# Nanobody recognition of a PqqD surface

A protein surface built from β-strands and helices poses a mixed chemical problem. A partner must accommodate polar backbone groups, cover nonpolar side chains and negotiate charges, all in one pose. The target here, coenzyme PQQ synthesis protein D (PqqD) from an unclassified Parcubacteria group organism, presented such a surface to a nanobody. The binding verdicts rested on predicted structures, so poses and outcomes alike were computed rather than measured.

Target sequence: MSKTRPLIDDKKAKIGKSSLFKKTDEGLFVVNLKTGLYYTINGSGEHIWLAIKKGKKPRQIVKDLAKRFRIKIEKAEREVVSYLEKLEKEKLIIRCR

Starting nanobody: QVQLQESGGGLVQAGDSLRLSCAASGRTSSIEAMGWFRQAPGKEREFVAASGSGTLYADSVKGRFTISRNNAKNTVYLQMNSLKPEDTAVYYCVAWLRTASSGSISPSRERYWGQGTQVTVSS

Structure prediction before any mutation:
Amino acid sequence: MSKTRPLIDDKKAKIGKSSLFKKTDEGLFVVNLKTGLYYTINGSGEHIWLAIKKGKKPRQIVKDLAKRFRIKIEKAEREVVSYLEKLEKEKLIIRCR
Amino acid sequence: QVQLQESGGGLVQAGDSLRLSCAASGRTSSIEAMGWFRQAPGKEREFVAASGSGTLYADSVKGRFTISRNNAKNTVYLQMNSLKPEDTAVYYCVAWLRTASSGSISPSRERYWGQGTQVTVSS
Repeated sequence: MSKTRPLIDDKKAKIGKSSLFKKTDEGLFVVNLKTGLYYTINGSGEHIWLAIKKGKKPRQIVKDLAKRFRIKIEKAEREVVSYLEKLEKEKLIIRCR
Repeated sequence: QVQLQESGGGLVQAGDSLRLSCAASGRTSSIEAMGWFRQAPGKEREFVAASGSGTLYADSVKGRFTISRNNAKNTVYLQMNSLKPEDTAVYYCVAWLRTASSGSISPSRERYWGQGTQVTVSS
């Protein structure tokens, strides 16, 4: 059974205006001002979030993640794609079009 | 279940201070964070402040409001200084419950609201 490789959309993501966040020793905590939901973000998710805040494009985030966590580039790409989709679904980021 | 009861609202003049309290009862050991939202007449409820593993403030209240928490009493406080007529609203306490998620993003989808306490700031 073959797996379809994810295609990364390299259009920049931005932290949504409704996403209030603060870094702590346990990771990030976030409030979505539109939904009123509270989130805890940690691990590779924290790394991806902070890279988005710095304005890095998704392909650069993939390279940085692979290097930092010492994983294959293809695995890092799948993780970044999946995580950006989660963040967008939660309305925590916006994707440029 | 968590029950929340706000107190400390009232009528004050611009420049005055007020301190709101919110006491939680019920399954309080599951509370991850507590905070405050407010709603002015004809407007949507808006975020004010949250206290969890750290503190968050809306830009409109930074430097004037301070959130604090007494975990032993399951009570959150909002110290409101330098009040402005624009701060007039019903203030709602919220409690966000801890999720059992182990993923890299963990939403607190279970939350509870108090009934609100009125704050009125006259000019």

Residues are numbered sequentially along each chain, not by an antibody scheme. In the starting model, binder CDR3 ran alongside target residues Y38 to N42 and reached the helix bearing Y83 and E90. Binder CDR1 met target Y38, while CDR2 and the framework covered a patch around target L20, F29 and V31. Each trial applied its substitutions to the running best, initially the starting nanobody.

## Trial 1: T55N+R109F

Binder T55, in CDR2, grazed target K22 and F29, and binder R109, in CDR3, formed a salt bridge with target E90. T55N+R109F left the predicted hold on the target far looser than that of the running best.

N55 made a backbone hydrogen bond to target K22, and F109 lay against target Y38 and Y39. The salt bridge disappeared, as did the main-chain bonds of binder S104 and S108 and the contact of binder E32 with target Y38. Losing the charge pair may have unsettled CDR3, although neither substitution was tested alone.

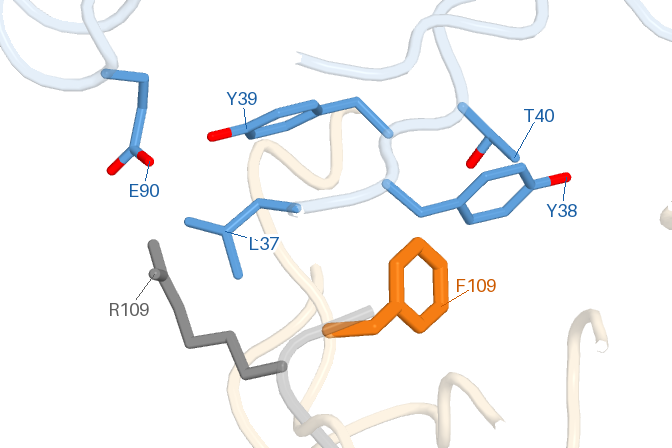
R109F near target Y38, Y39 and E90, with the old side chain gray, the new one orange and target residues blue. Each close-up shows one of several predicted models, with close polar atoms joined by dashes; a bond that most other predictions lack is treated as absent in the text.

## Trial 2: S108D

Binder S108, in CDR3, rested on target Y38 and hydrogen-bonded to its backbone. For predicted binding, S108D was strongly detrimental.

D108 found no stable partner, and binder S104 and S106 lost their main-chain bonds. New contacts elsewhere, including binder I105 with target K86 and binder P107 with target E90, did not compensate. A carboxylate is costly to strip of water and cannot donate a hydrogen bond as serine does, which probably made it a poor neighbor for the strand.

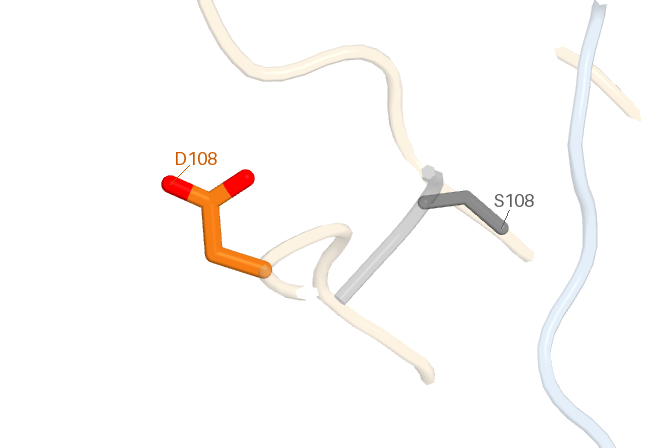
S108D, with the old binder laid onto the new pose and no target residue close enough to be drawn.

## Trial 3: S104A+S106G

Binder S104 and S106 paired, backbone to backbone, with target N42 and T40, respectively. If tested, S104A+S106G would be expected to come out behind the running best.

Both bonds vanished, leaving A104 only brushing target T40 and G106 brushing target Y38. Side chains can influence main-chain pairing by shaping the backbone. The flexibility of glycine may have disfavored an extended conformation, but the alanine could also have contributed.

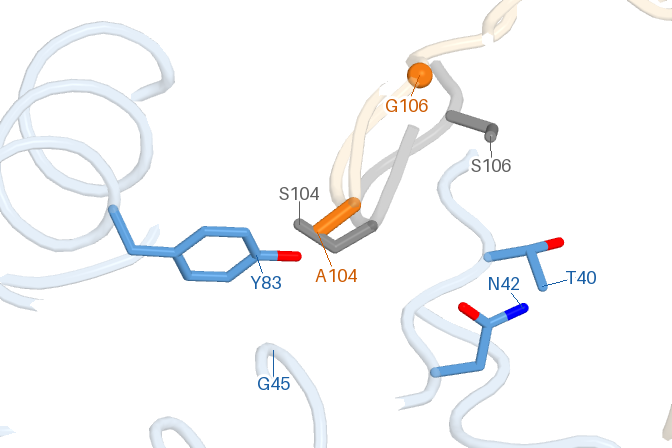
S104A+S106G near target T40, N42, G45 and Y83.

## Trial 4: I105E

Binder I105 sat among target Y39, I41 and Y83, between strand and helix. I105E loosened the modelled hold relative to the running best.

E105 still touched target I41 and Y83 but no longer Y39. Binder P107 picked up target L37, while the flanking main-chain bonds of binder S104 and S106 were lost. The likely cause was a charge placed in a largely nonpolar recess, where isoleucine had helped to seat the loop.

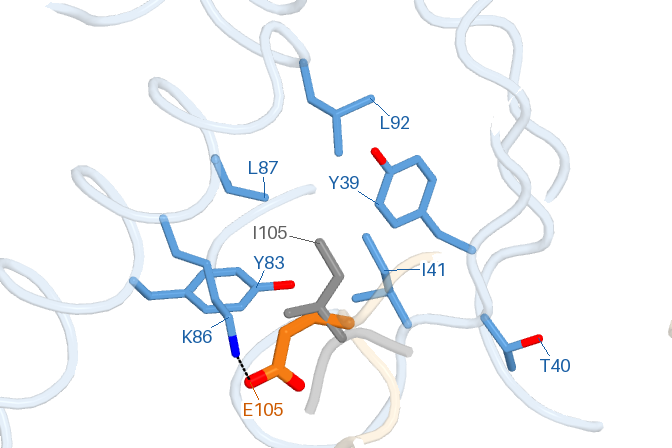
I105E among target Y39, I41, Y83, K86 and L87.

## Trial 5: S53K+P107L

Binder S53, in CDR2, lightly touched target T24, E26, F29 and Y38, and binder P107 lay on target Y39. For computed binding, S53K+P107L was about neutral.

K53 reached target E26 and T40, while L107 kept target Y39 and added L37. The extra contact brought no evident gain, and the two effects may have been small or opposed. The starting design remained the running best.

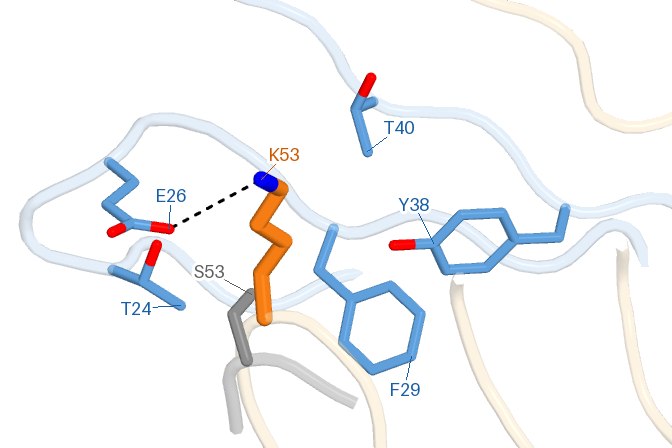
S53K near target T24, E26, F29 and T40.

## Trial 6: T55I+S108D

Binder T55 skimmed target K22 and F29, and binder S108 was paired with the backbone of target Y38. T55I+S108D was predicted to finish far behind the running best.

I55 remained peripheral. This time D108 kept its packing and main-chain pairing with target Y38, and binder I105 gained target L87, yet binder S104 and S106 again lost their bonds. Since S108D alone had produced a similar loss, aspartate was the probable cause.

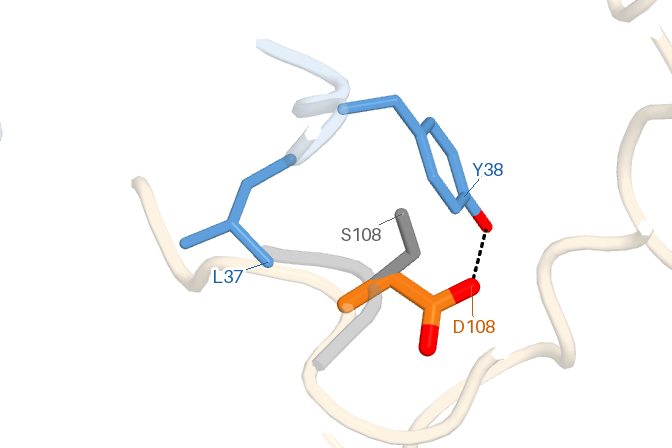
S108D beside target L37 and Y38.

## Trial 7: A33D

Binder A33, in CDR1, set its methyl group against target Y38. With A33D, the predicted hold became far looser.

No reliable pose emerged, so the new contacts could not be read. A larger, charged group plausibly could not be accommodated so close to the aromatic ring.

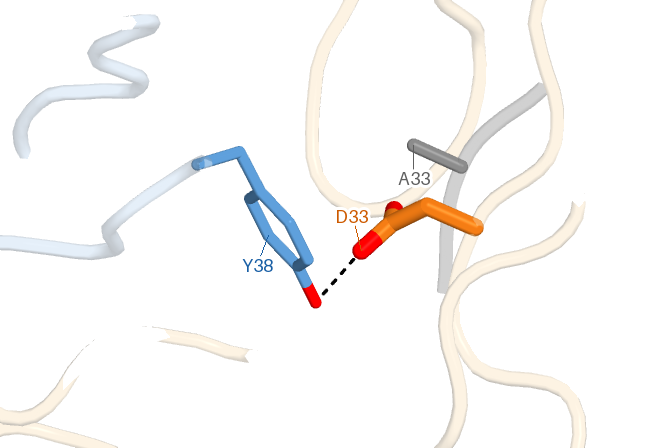
A33D and target Y38.

## Trial 8: S104T

Binder S104 held target N42 through a main-chain hydrogen bond. For predicted binding, S104T was beneficial, and it became the running best.

T104 retained the bond and added contact with target G45, in a helix. Threonine carries an extra methyl group and favors extended backbones, and either property might have helped in this design.

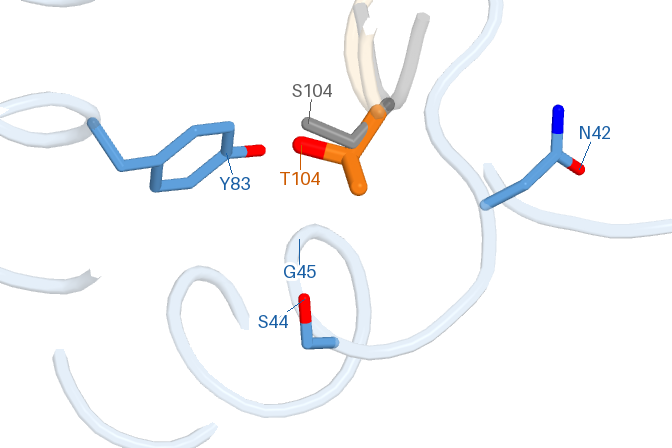
S104T near target N42, S44, G45 and Y83.

## Trial 9: S53R+S106T

In the new running best, binder S53 leaned on target F29, and binder S106 was paired with target T40. If tested, S53R+S106T would be expected to come out ahead, and both substitutions were carried forward.

T106 preserved the main-chain bond. R53 made only glancing contacts, spread over target T24, E26, F29, Y38, T40 and N42. A positive charge near target E26 or a β-branched residue in the paired segment could have helped, but the contacts did not show which, if either, mattered.

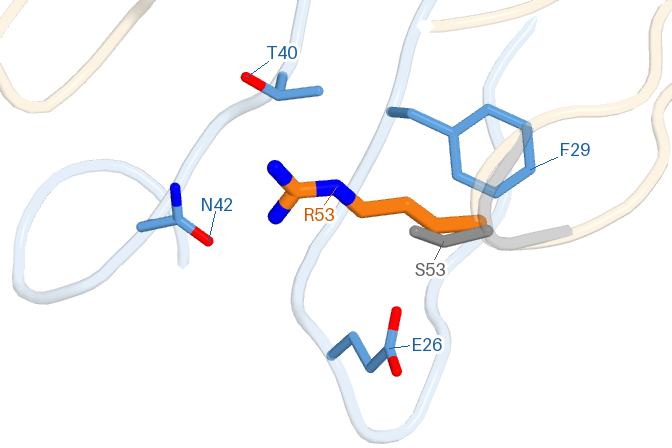
S53R near target E26, F29, T40 and N42.

## Trial 10: G54A

Binder G54, in CDR2, made slight contact with target T24 and F29. G54A tightened the predicted hold and joined the running best.

A54 settled against target K22 and F29, although binder L56 lost its contact with target V31. The methyl group probably filled a small space over the strands, and replacing glycine may also have stiffened the loop.

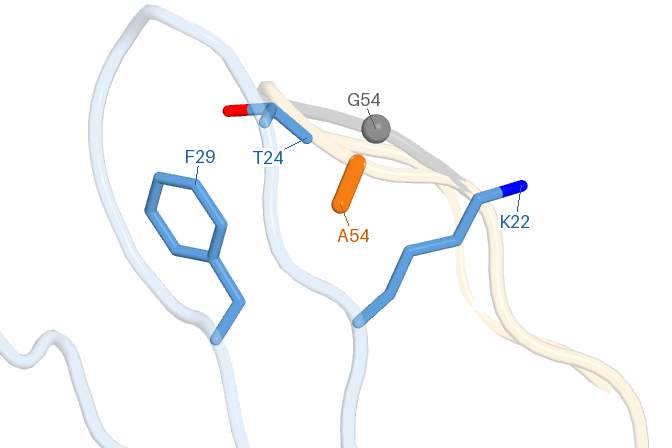
G54A near target K22, T24 and F29.

## Trial 11: T104W

Binder T104 was now bonded to the backbone of target N42 and touched target G45 and Y83. For modelled binding, T104W was roughly neutral, and threonine stayed.

W104 kept those interactions and extended to target S44, I48 and E79. The site evidently had room for an indole, but the contacts did not explain why the wider coverage earned nothing.

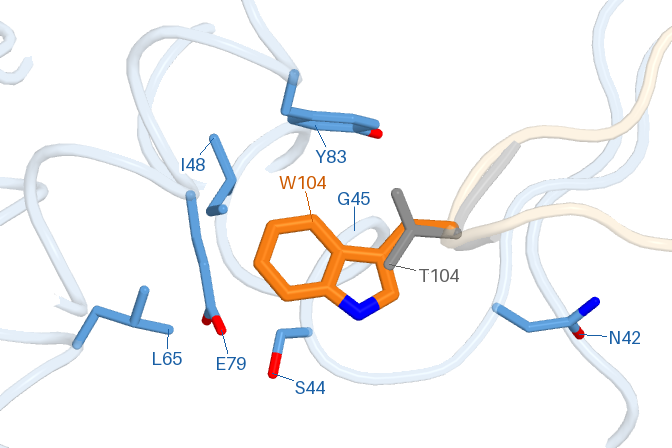
T104W among target N42, S44, G45, I48, E79 and Y83.

## Trial 12: T104S

This substitution restored the original serine where binder T104 met target N42, G45 and Y83. T104S was predicted to come out about level with the running best, which was retained.

S104 kept the main-chain bond and the contact with target Y83 but let go of G45. The earlier advantage of threonine therefore seemed modest, or dependent on a background that had since changed at binder positions 53, 54 and 106.

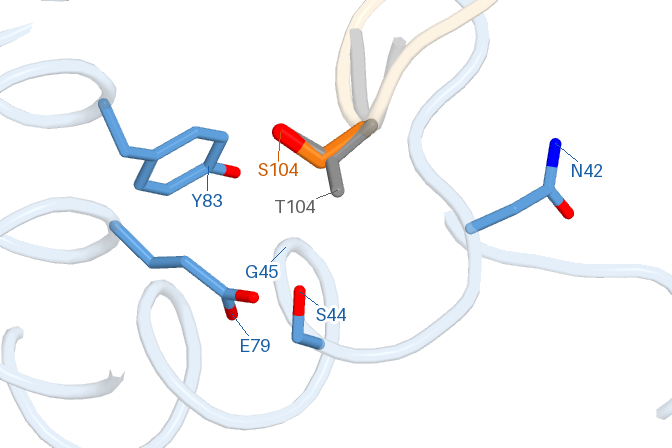
T104S near target N42, G45 and Y83.

## Trial 13: T104I

Binder T104 carried a hydroxyl group while touching target G45 and Y83 and pairing with N42. T104I left the computed hold much as it was and was not adopted.

I104 reproduced the same contacts. The hydroxyl thus appeared dispensable, and the main-chain bond, shared by serine, threonine, tryptophan and isoleucine, was probably the more important feature.

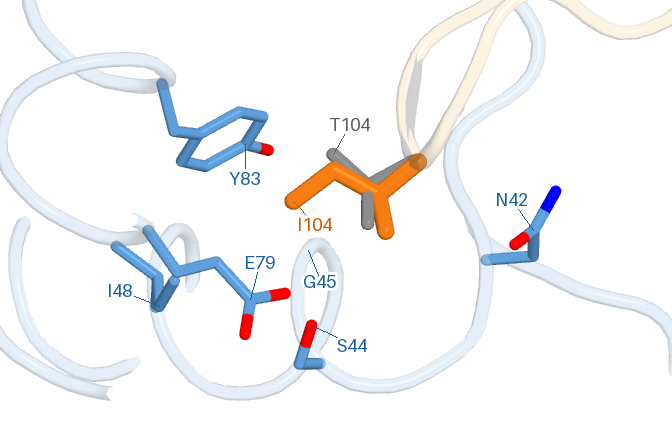
T104I near target N42, G45, I48 and Y83.

## Trial 14: T106I

Binder T106 engaged target T40 through its backbone. For predicted binding, T106I was essentially neutral, and threonine remained.

I106 made the same bond and added no contact. Both residues are β-branched and suit a strand, so this position seemed to depend more on backbone shape than on side-chain polarity.

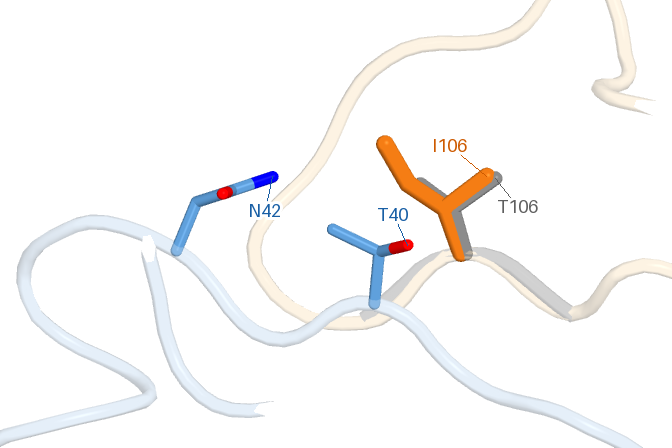
T106I beside target T40 and N42.

## Trial 15: A50I

Binder A50, in CDR2, only just reached target Y38. If tested, A50I would be expected to fall behind the running best.

I50 pressed against target V31 and Y38. Binder R53 gained a hydrogen bond to target T40, and binder T55 a backbone bond to target K22. These gains did not account for the decline, though the bulkier side chain may have strained a close fit.

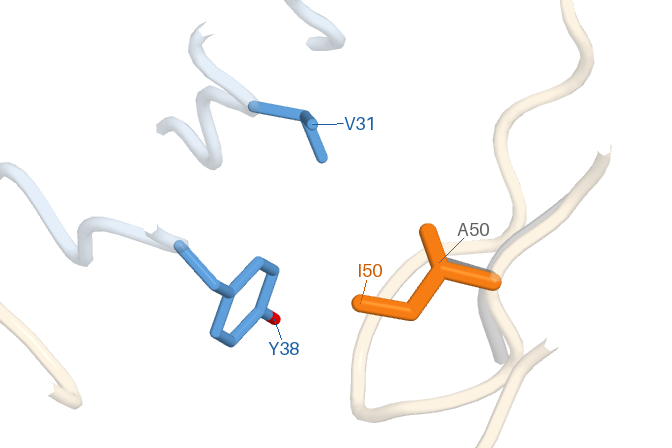
A50I beside target V31 and Y38.

## Trial 16: T55S+T104S

Binder T55 grazed target K22, while binder T104 met target N42, G45 and Y83. T55S+T104S left the predicted hold about unchanged and was not carried forward.

S55 stayed marginal, and binder L56 gained contact with target F29. S104 kept target N42 and Y83, giving up G45 while forming a hydrogen bond to S44. As T104S alone had been neutral, the methyl group of binder T55 probably contributed little.

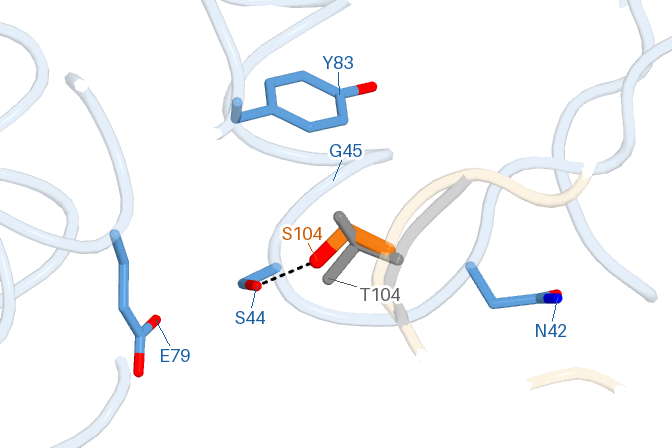
T104S near target N42, S44, G45 and Y83.

## Trial 17: E32D+R53H

Binder E32, in CDR1, lay against target Y38, and binder R53 now rested on target E26 and F29. For predicted binding, E32D+R53H was detrimental.

D32 only brushed target Y38 and T40, while H53 kept target F29 but lost E26. Both replacements had less reach, and histidine is mostly uncharged at neutral pH. Either change could have caused the decline.

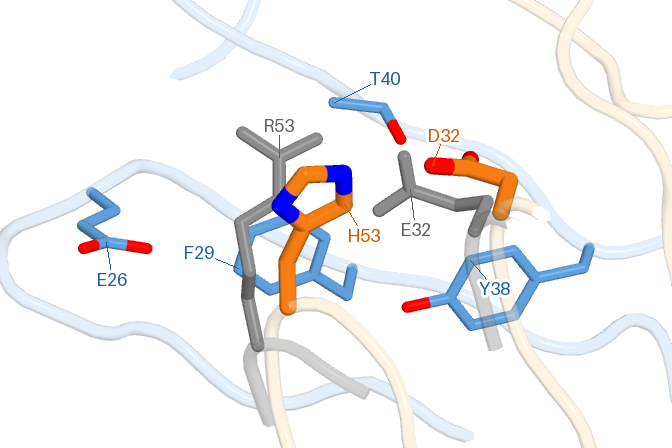
E32D+R53H near target E26, F29, Y38 and T40.

## The resulting design

The overall best was the design from trial 10, carrying S53R+G54A+S104T+S106T. Its interface was modelled with confidence, and its predicted binding was far better than that of the starting nanobody.

Final nanobody: QVQLQESGGGLVQAGDSLRLSCAASGRTSSIEAMGWFRQAPGKEREFVAASGRATLYADSVKGRFTISRNNAKNTVYLQMNSLKPEDTAVYYCVAWLRTASSGTITPSRERYWGQGTQVTVSS

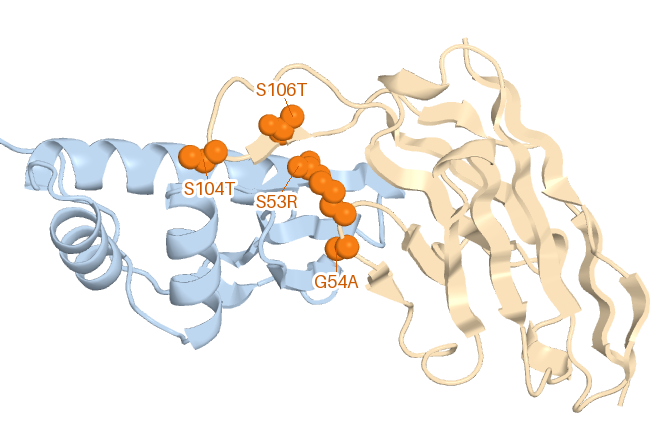
The whole final complex, with the target pale blue, the binder pale orange and side chains that differ from the start shown as orange spheres.

## What this target wants from a binder

Above all, the predictions favored an extended CDR3 whose positions 104, 106 and 108 paired with the backbone of target N42, T40 and Y38. Binder position 104 accepted side chains from serine to tryptophan, 106 accepted threonine or isoleucine, and 108 did better with serine than aspartate. Nonpolar I105 suited the recess lined by target Y39, I41 and Y83. The best model also retained the salt bridge from binder R109 to target E90, and bonds from binder W96 and R111 to the backbone around target G36.

Across the strands, the predictions favored close-fitting alanines: binder A33 and A50 beside target Y38, and A54 against target K22 and F29. Longer side chains at binder positions 32 and 53 reached target Y38 and E26, though their separate value was unresolved. Binder F47 and L56, never varied, covered the nonpolar patch around target L20.

The changes to avoid, by these predictions, were acidic residues at binder positions 33, 105 and 108, isoleucine at 50, and anything that broke the CDR3 backbone pairing. Added contacts alone did not reliably improve predicted binding.